# Substitutions in a minibinder against FliW

The target is the bacterial flagellar assembly factor FliW.

Target sequence: MNIKTTRFGDLEIDERTIITFPEGIIGFEKHKRFVILTKKTNAPLRWLQSVEEPRLAFIIINPFLFKSDYQPAIDGKDLSLLRLKSLEEAEILTIVVVPDNPRDMVANLMAPIVINPELCLAKQVIINDTSYPTRYRILDSYDKNPDAARAVSC

Starting binder sequence: NEPELFALARRFLEAVKDLDEGVSLDDLYEIVEKLRRKFGVSADSYRELIEFAERLYRVFFKHASRRQ

The two are predicted to dock like this:
């Protein structure tokens, strides 16, 4: 299947990799079909590209890379909508906004994307636990405690 | 000039966005050096780009190869 993108030009994609957002993404609810674009499977920053709108793409990241204690409380209604038995079956991603100075990049920890990777179903879920910000500064916390990130990983 | 630094930092981010979790800090320094040679940056912009690379490494790449 061929898709058009403003950032990457015309791409051939496998239709089986298309992720369906039955309710779309917040602010873009008409856009329900996306593909994750990356050259390397384990790349930390990836693109969530609309299949149908060439100009619409989001930068996404696994939030556990920069916040290992992230614990999004996903309710059973959302798990059922995604046909997930538990959150352990899900892939969790967060949208990254990269401003003019990329050092100030932020992740939306309040509204993660929860993916059923087996069925390619996804939803952007608003977490009712209001302790997580919409603009979490990814690069600032490790600047002051570089060993904290290492301690968490070991 | 800050707009030129931001554009350079965005070019750096584009160059590293596809790197896998096994990348080293030295790999990131090589990318910074390639950008410096290609675009001719001031000493202050070079220092800021090096700091940006180090922050990206700590957050995105330092832990990714822990098992591998």
């Amino acid at each position: 299947m061929n898709i058009k993108t403003t950032r990457f030009g015309d791409l051939e994609i496998d239709e089986r990799t298309i992720i369906t957002f039955p309710e779309g993404i917040i602010g873009f609810e008409k856009h329900k079909r996306f593909v994750i674009l990356t050259k390397k499977t384990n790349a930390p920053l990836r693109w969530l590209q609309s299949v149908e709108e060439p100009r619409l793409a989001f930068i996404i990241i696994n939030p556990f890379l920069f916040k290992s204690d992230y614990q999004p409380a996903i309710d059973g209604k959302d798990l059922s909508l995604l046909r997930l038995k538990s959150l352990e079956e899900a892939e969790i991603l967060t949208i990254v906004v990269v401003p003019d100075n990329p050092r100030d990049m932020v992740a939306n920890l309040m509204a993660p994307i929860v993916i059923n990777p087996e069925l390619c179903l996804a939803k952007q879920v608003i977490i009712n636990d209001t302790s997580y910000p919409t603009r979490y500064r990814i690069l600032d916390s490790y600047d002051k405690n570089p060993d904290a990130a290492r301690a968490v990983s070991c | 000039n800050e707009p030129e630094l931001f554009a350079l930092a965005r070019r750096f981010l584009e160059a590293v966005k596809d790197l896998d979790e096994g990348v080293s800090l030295d790999d990131l320094y090589e990318i910074v050096e390639k950008l410096r040679r290609k675009f001719g940056v001031s000493a202050d912009s070079y220092r800021e780009l090096i700091e940006f690379a180090e922050r990206l490494y700590r957050v995105f790449f330092k832990h990714a190869s822990r098992r591998q």

All structures and binding effects described here are computed, and none is measured.

## 1. E21Q

Changing E to Q at position 21, in a loop of the binder, leaves predicted binding about the same. The substitution removes a negative charge while keeping the side chain's size. Neither sequence has a reliably modelled placement on FliW, so no contacts can be compared. The starting sequence remains the best design so far.

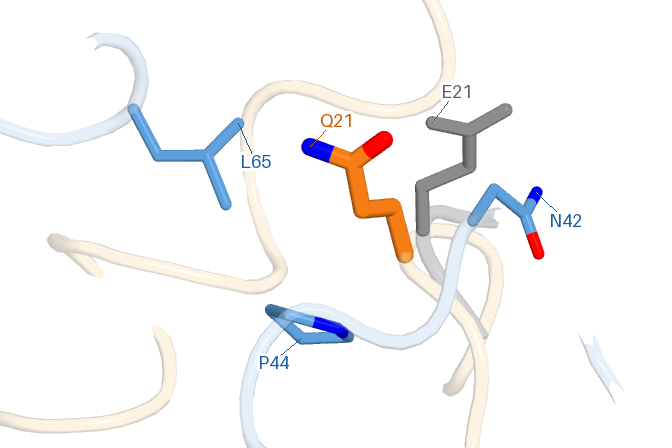
E21Q near target N42, P44 and L65, with the old side chain in gray, the new one in orange and target residues in blue. The close-ups each come from a single predicted structure, whose polar contacts are dashed; the text follows the consensus of the predictions, so the two can differ.

## 2. R58H and F61I

A mutant with R to H at position 58 and F to I at position 61 ranks lower than the starting design. Helix 3 of the binder loses a long cationic side chain and trades a phenyl ring for a branched aliphatic group. The binding mode is still uncertain, and the two effects cannot be separated.

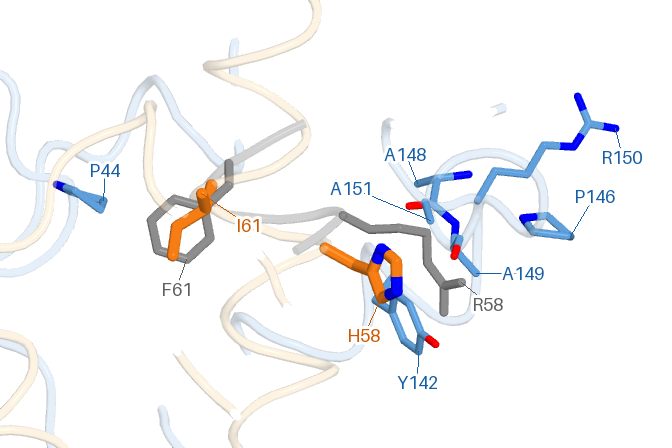
R58H and F61I, shown with target residues including P44, Y142 and P146.

## 3. F52N

On its own, F to N at position 52 is predicted to be harmful. A small polar amide replaces a large hydrophobic ring in helix 3. Lost nonpolar surface or the low helix propensity of asparagine could be responsible, but there is no dependable model of the complex to check this against.

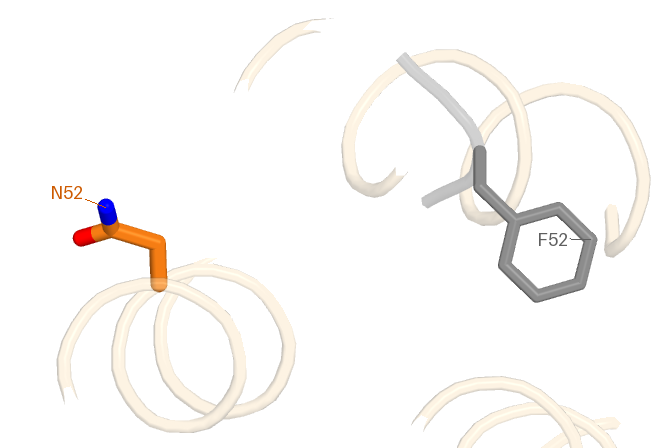
F52N, with the old binder laid onto the new pose and no target residue close enough to draw.

## 4. E51D and F60R

Combining E to D at position 51 with F to R at position 60 makes predicted binding weaker. Both lie in helix 3, where one shortens an acidic side chain and the other puts a charge in place of a hydrophobic ring. With the binder's placement unresolved, the loss cannot be traced to a contact.

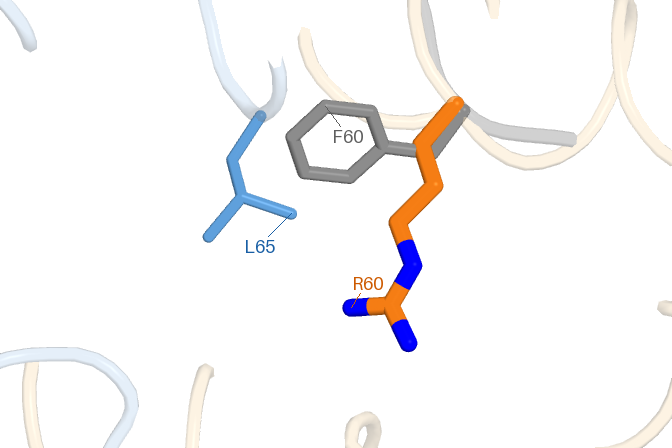
F60R near target L65, with the old binder laid onto the new pose.

## 5. D18N and F52N

The mutant carrying D to N at position 18 and F to N at position 52 ranks below the starting design. Its contacts are again undefined. Since F52N is unfavorable by itself, the result says little about neutralizing the loop aspartate, except that it does not rescue the mutant.

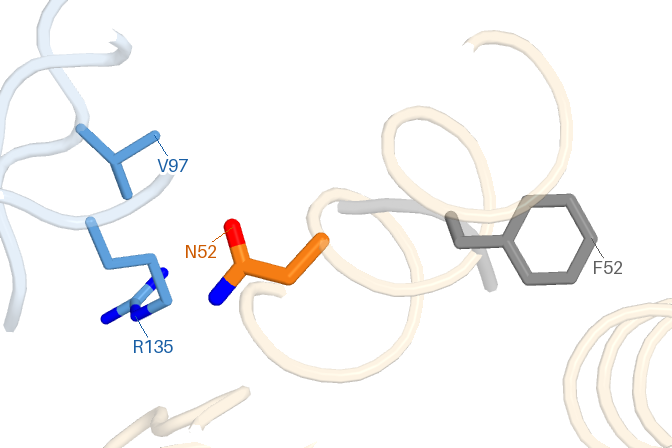
F52N with target V97 and R135, the old binder laid onto the new pose.

## 6. E51L and R58M

With E to L at position 51 and R to M at position 58, predicted binding is weaker. Two charged residues of helix 3 become hydrophobic, yet the binder still finds no well-defined site. Adding nonpolar surface at this pair of positions is evidently not enough.

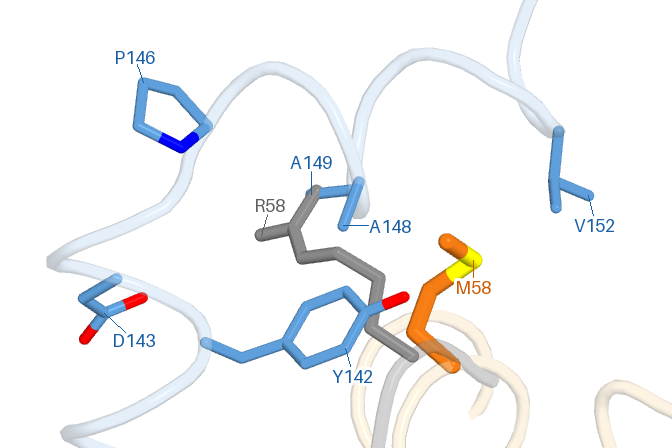
R58M, shown with target residues including Y142, D143 and P146.

## 7. F52W

Substituting F to W at position 52 lowers the ranking. The side chain stays aromatic but grows, and the docking remains uncertain. Taken with F52N, this suggests that the position is sensitive to size and shape as well as hydrophobicity.

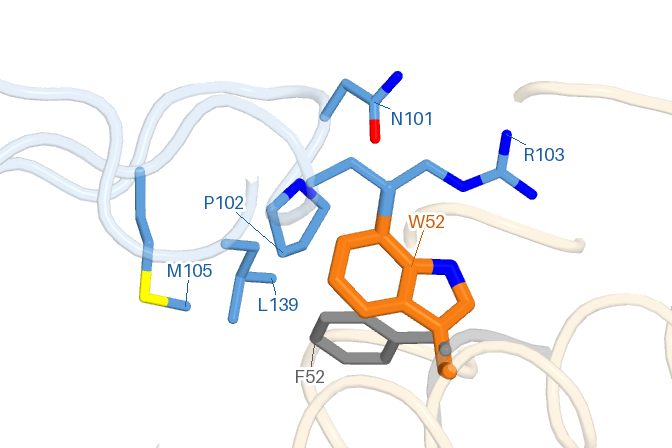
F52W with target N101, P102, R103, M105 and L139.

## 8. H63T

The substitution H to T at position 63 is predicted to be harmless, though it brings no gain. A smaller polar side chain replaces the imidazole late in helix 3, without settling how the binder sits on FliW. It is not carried forward.

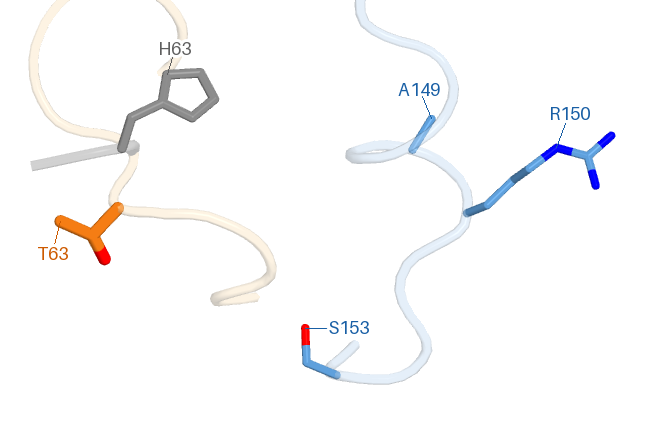
H63T with target A149, R150 and S153.

## 9. L13M and F52Q

Together, L to M at position 13 and F to Q at position 52 are predicted to be harmful. The first keeps a helix 1 residue hydrophobic, while the second makes position 52 polar. No trustworthy contacts are available. The result agrees with a preference for F52, although L13M may contribute.

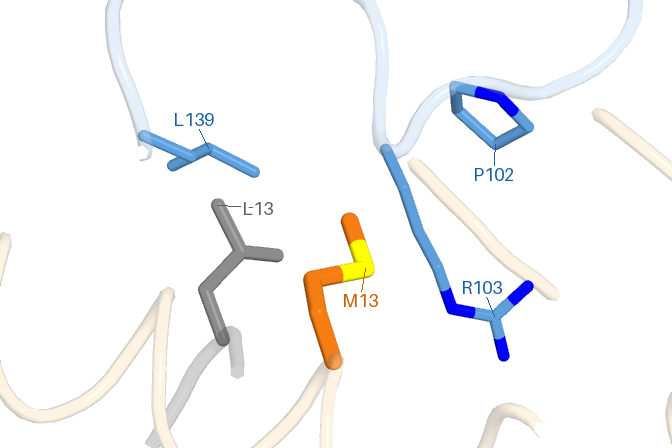
L13M with target P102, R103 and L139, the old binder laid onto the new pose.

## 10. F52I and H63Y

A mutant with F to I at position 52 and H to Y at position 63 ranks lower, and its placement on the target is unreliable. Isoleucine preserves hydrophobicity but lacks the flat ring. Every mutant so far that replaces F52 has fallen behind, though here the larger ring at position 63 could share responsibility.

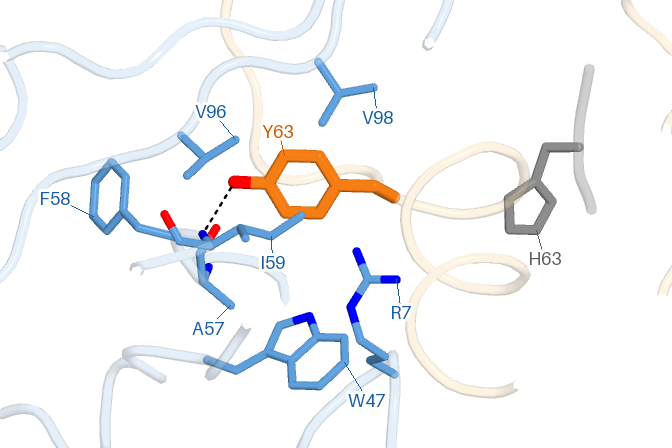
H63Y with target residues including R7, W47, I59 and V98, the old binder laid onto the new pose.

## 11. A9F and R55E

Predicted binding weakens with A to F at position 9 and R to E at position 55. One adds a bulky ring to helix 1 and the other reverses a charge in helix 3. The modelled complex is too uncertain to explain the drop, so the starting sequence is still the best design so far.

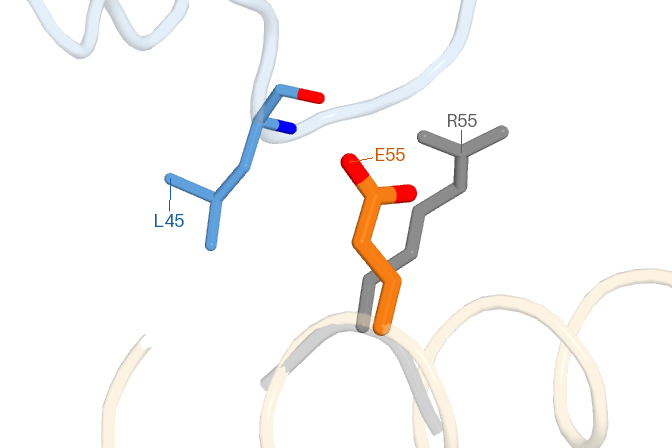
R55E near target L45, with the old binder laid onto the new pose.

## 12. K17I

With K to I at position 17, predicted binding is far stronger. The lysine version has no defined binding mode, whereas the mutant settles onto FliW with I17, in the loop after helix 1, resting against target L45, R46, W47 and I59.

This patch is largely hydrophobic, and its one charged residue is positive. A lysine there would probably have to shed water from its charged tip beside target R46. Isoleucine instead offers a compact nonpolar group that plausibly anchors the whole binder. This mutant becomes the best design so far.

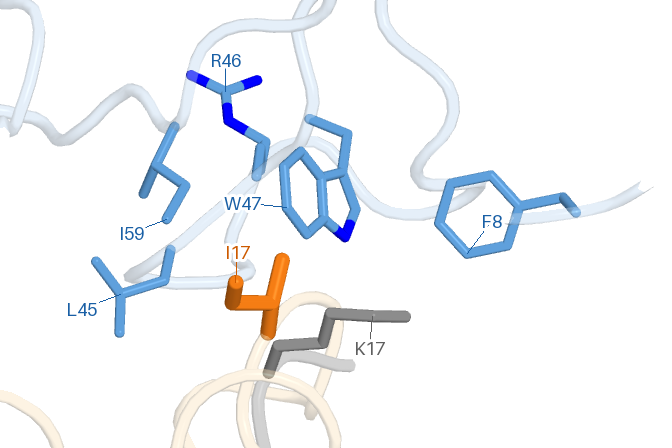
K17I with target F8, L45, R46, W47 and I59.

## 13. F6N and A9M

Adding F to N at position 6 and A to M at position 9 is predicted to be helpful. Both are in helix 1, facing a loop of the target. Binder F6 lies against target D100 and N101; N6 keeps those contacts, reaches P102 and forms a hydrogen bond to the backbone of D100. Binder A9 touches only target P102, while the longer M9 extends to R103 as well.

An amide seems well matched to the loop's exposed polar backbone, and methionine can cover the proline ring and the aliphatic stem of the arginine. Neither substitution is tested alone, so the gain belongs to the pair. Both join I17 in the best design so far.

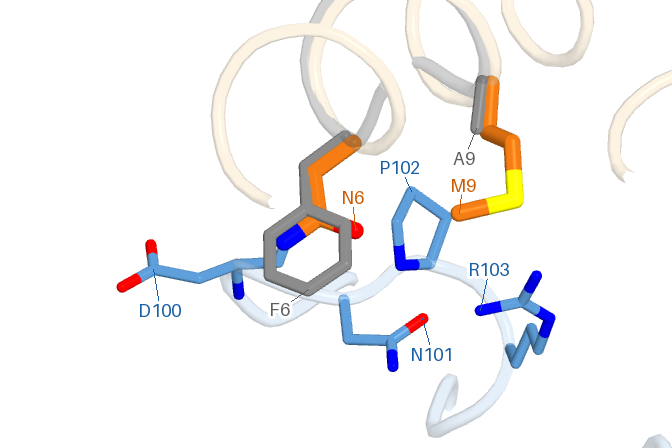
F6N and A9M with target D100, N101, P102 and R103.

## 14. D18E

Lengthening the loop side chain by D to E at position 18 leaves the ranking essentially unchanged. Binder D18 contacts target T38, whereas E18 shifts to L37 and W47, and binder E21 loses its hydrogen bond to target N42. The main-chain hydrogen bond between position 18 and target L45 persists, which suggests that the backbone matters more here than the side chain's reach. D18 is retained.

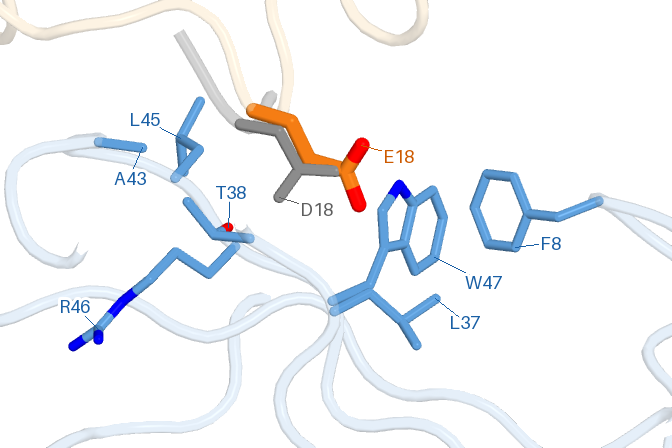
D18E with target residues including L37, T38, L45 and W47.

## 15. N6Q and E48M

The mutant with N to Q at position 6 and E to M at position 48 ranks lower than the best design so far. Binder Q6 still lies against target D100 and N101, but loses both the hydrogen bond to the D100 backbone and the contact with P102. The extra methylene may carry the amide past its partner.

In helix 3, M48 gives up the salt bridge from E48 to target R103 and makes no lasting contact in return. Binder E21 also exchanges its hydrogen bond to target N42 for one between their backbones. Either substitution could account for the decline, and both are discarded.

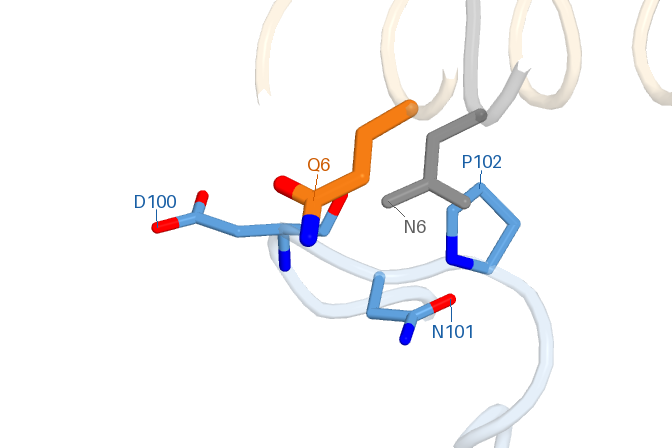
N6Q with target D100, N101 and P102.

## 16. E48R and L56V

Pairing E to R at position 48 with L to V at position 56 has little effect on predicted binding. The salt bridge to target R103 disappears again, and the shorter V56 in helix 3 only grazes target L139, which L56 contacts well. Elsewhere, binder F60 leaves target P44, binder D18 gains a hydrogen bond to target T38, and binder R55 settles against target R103 despite their like charges.

These shifts may offset one another. The salt bridge appears dispensable in this combination, which hints that N6Q matters in the previous mutant without proving it. The best design so far is unchanged.

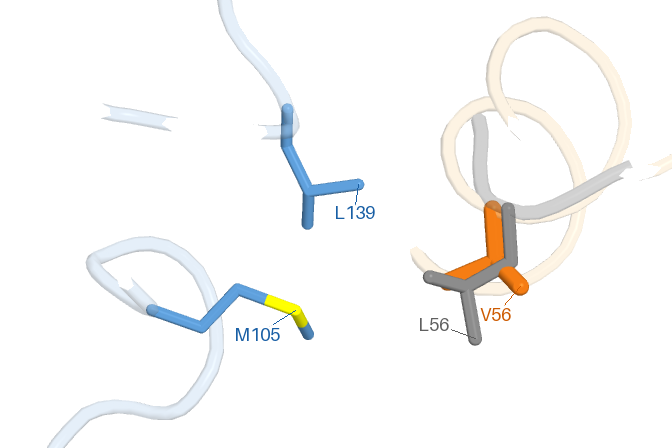
L56V with target M105 and L139.

## 17. D18G and F60I

Predicted binding is stronger with D to G at position 18 and F to I at position 60. Binder G18 loses the contact with target T38 but preserves the main-chain hydrogen bond to L45. In helix 3, F60 spreads across target P44, L45, I61, M105, I138 and L139, while I60 keeps only P44, I61 and I138. Its neighbors gain contacts: binder L56 reaches target M105, and binder V59 reaches target I138.

The smaller side chain may let helix 3 fit the hydrophobic surface more evenly, and glycine may ease the loop's conformation beside I17. Their separate contributions are unknown. Both are carried into the best design so far.

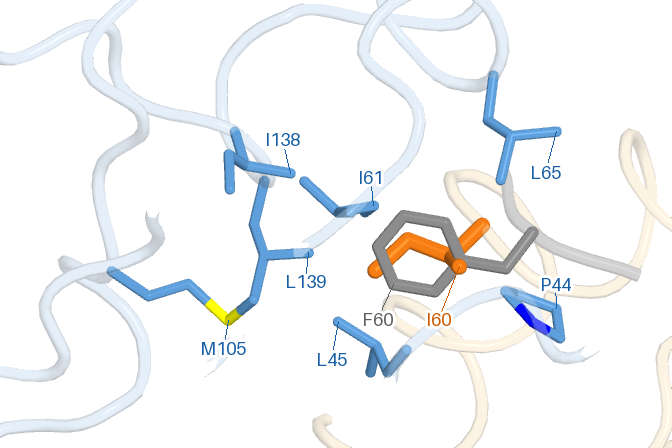
F60I with target P44, L45, I61, L65, M105, I138 and L139.

## 18. H63P

Introducing H to P at position 63 is predicted to be harmless but no improvement. Binder H63 merely brushes target L65, whereas the proline ring sits firmly against it. Meanwhile, binder D20 loses its salt bridge to target K40. Proline usually disrupts helices and may be tolerated because it falls near the end of helix 3. H63 stays.

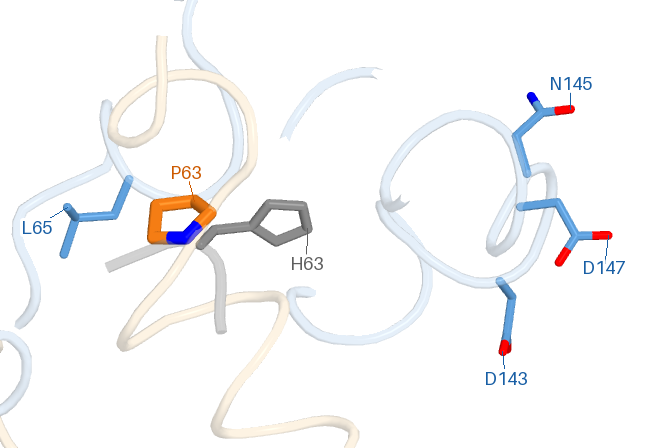
H63P with target L65, D143, N145 and D147.

## 19. E2Q and D20P

A mutant with E to Q at position 2 and D to P at position 20 ranks about level with the best design so far. At the start of helix 1, E2 has only a glancing contact with target R103, and Q2 is similarly marginal against N101 and R103. In the loop, P20 replaces the salt bridge to target K40 with a nonpolar contact to the same lysine. Neither negative charge appears essential, and the substitutions are not adopted.

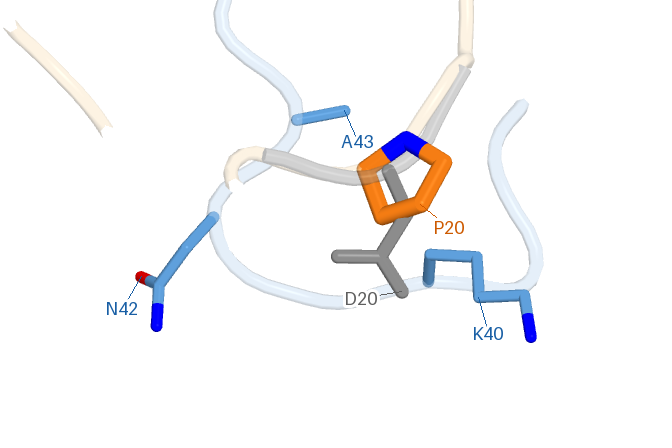
D20P with target K40, N42 and A43.

## What the predictions favor at FliW

The best design overall is mutant 17, which carries F6N, A9M, K17I, D18G and F60I. It ranks far higher than the starting design, and its interface is modelled with confidence.

Final binder sequence: NEPELNALMRRFLEAVIGLDEGVSLDDLYEIVEKLRRKFGVSADSYRELIEFAERLYRVIFKHASRRQ

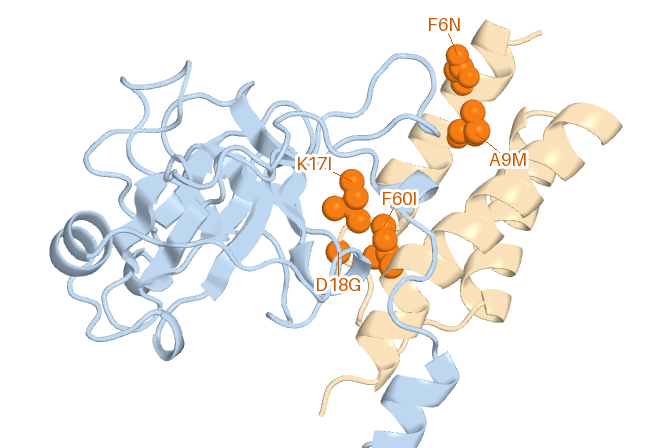
The final complex, with the target in pale blue, the binder in pale orange and side chains that differ from the start as orange spheres.

Above all, the predictions favor a hydrophobic side chain at binder position 17, where isoleucine meets target L45, R46, W47 and I59. Next to it, position 18 supplies a backbone hydrogen bond to target L45, for which glycine suffices.

Along helix 1, the favored pair is a short amide at position 6, bonding to the target D100 backbone, and a flexible nonpolar residue at position 9, covering target P102 and R103. Binder R10 bonds to the backbone of target V98 and P99, and binder L13 rests on V98. Binder E14 forms a salt bridge with target R7, though positions 10 and 14 are never varied.

Helix 3 presents a hydrophobic face. Binder F52 lies against target P102, R103 and L139, while binder L56, V59 and I60 together cover target P44, I61, M105, I138 and L139. Binder F61 and A64 add contact at target P44.

The predictions argue against lysine at position 17 and against replacing F52, although the latter evidence comes from designs with uncertain placement. Lengthening N6 while removing the E48 charge is also unfavorable. The salt bridges from binder D20 and E48 can each be lost at little predicted cost in some combinations, so the hydrophobic fit and backbone hydrogen bonds appear to be the features most worth preserving.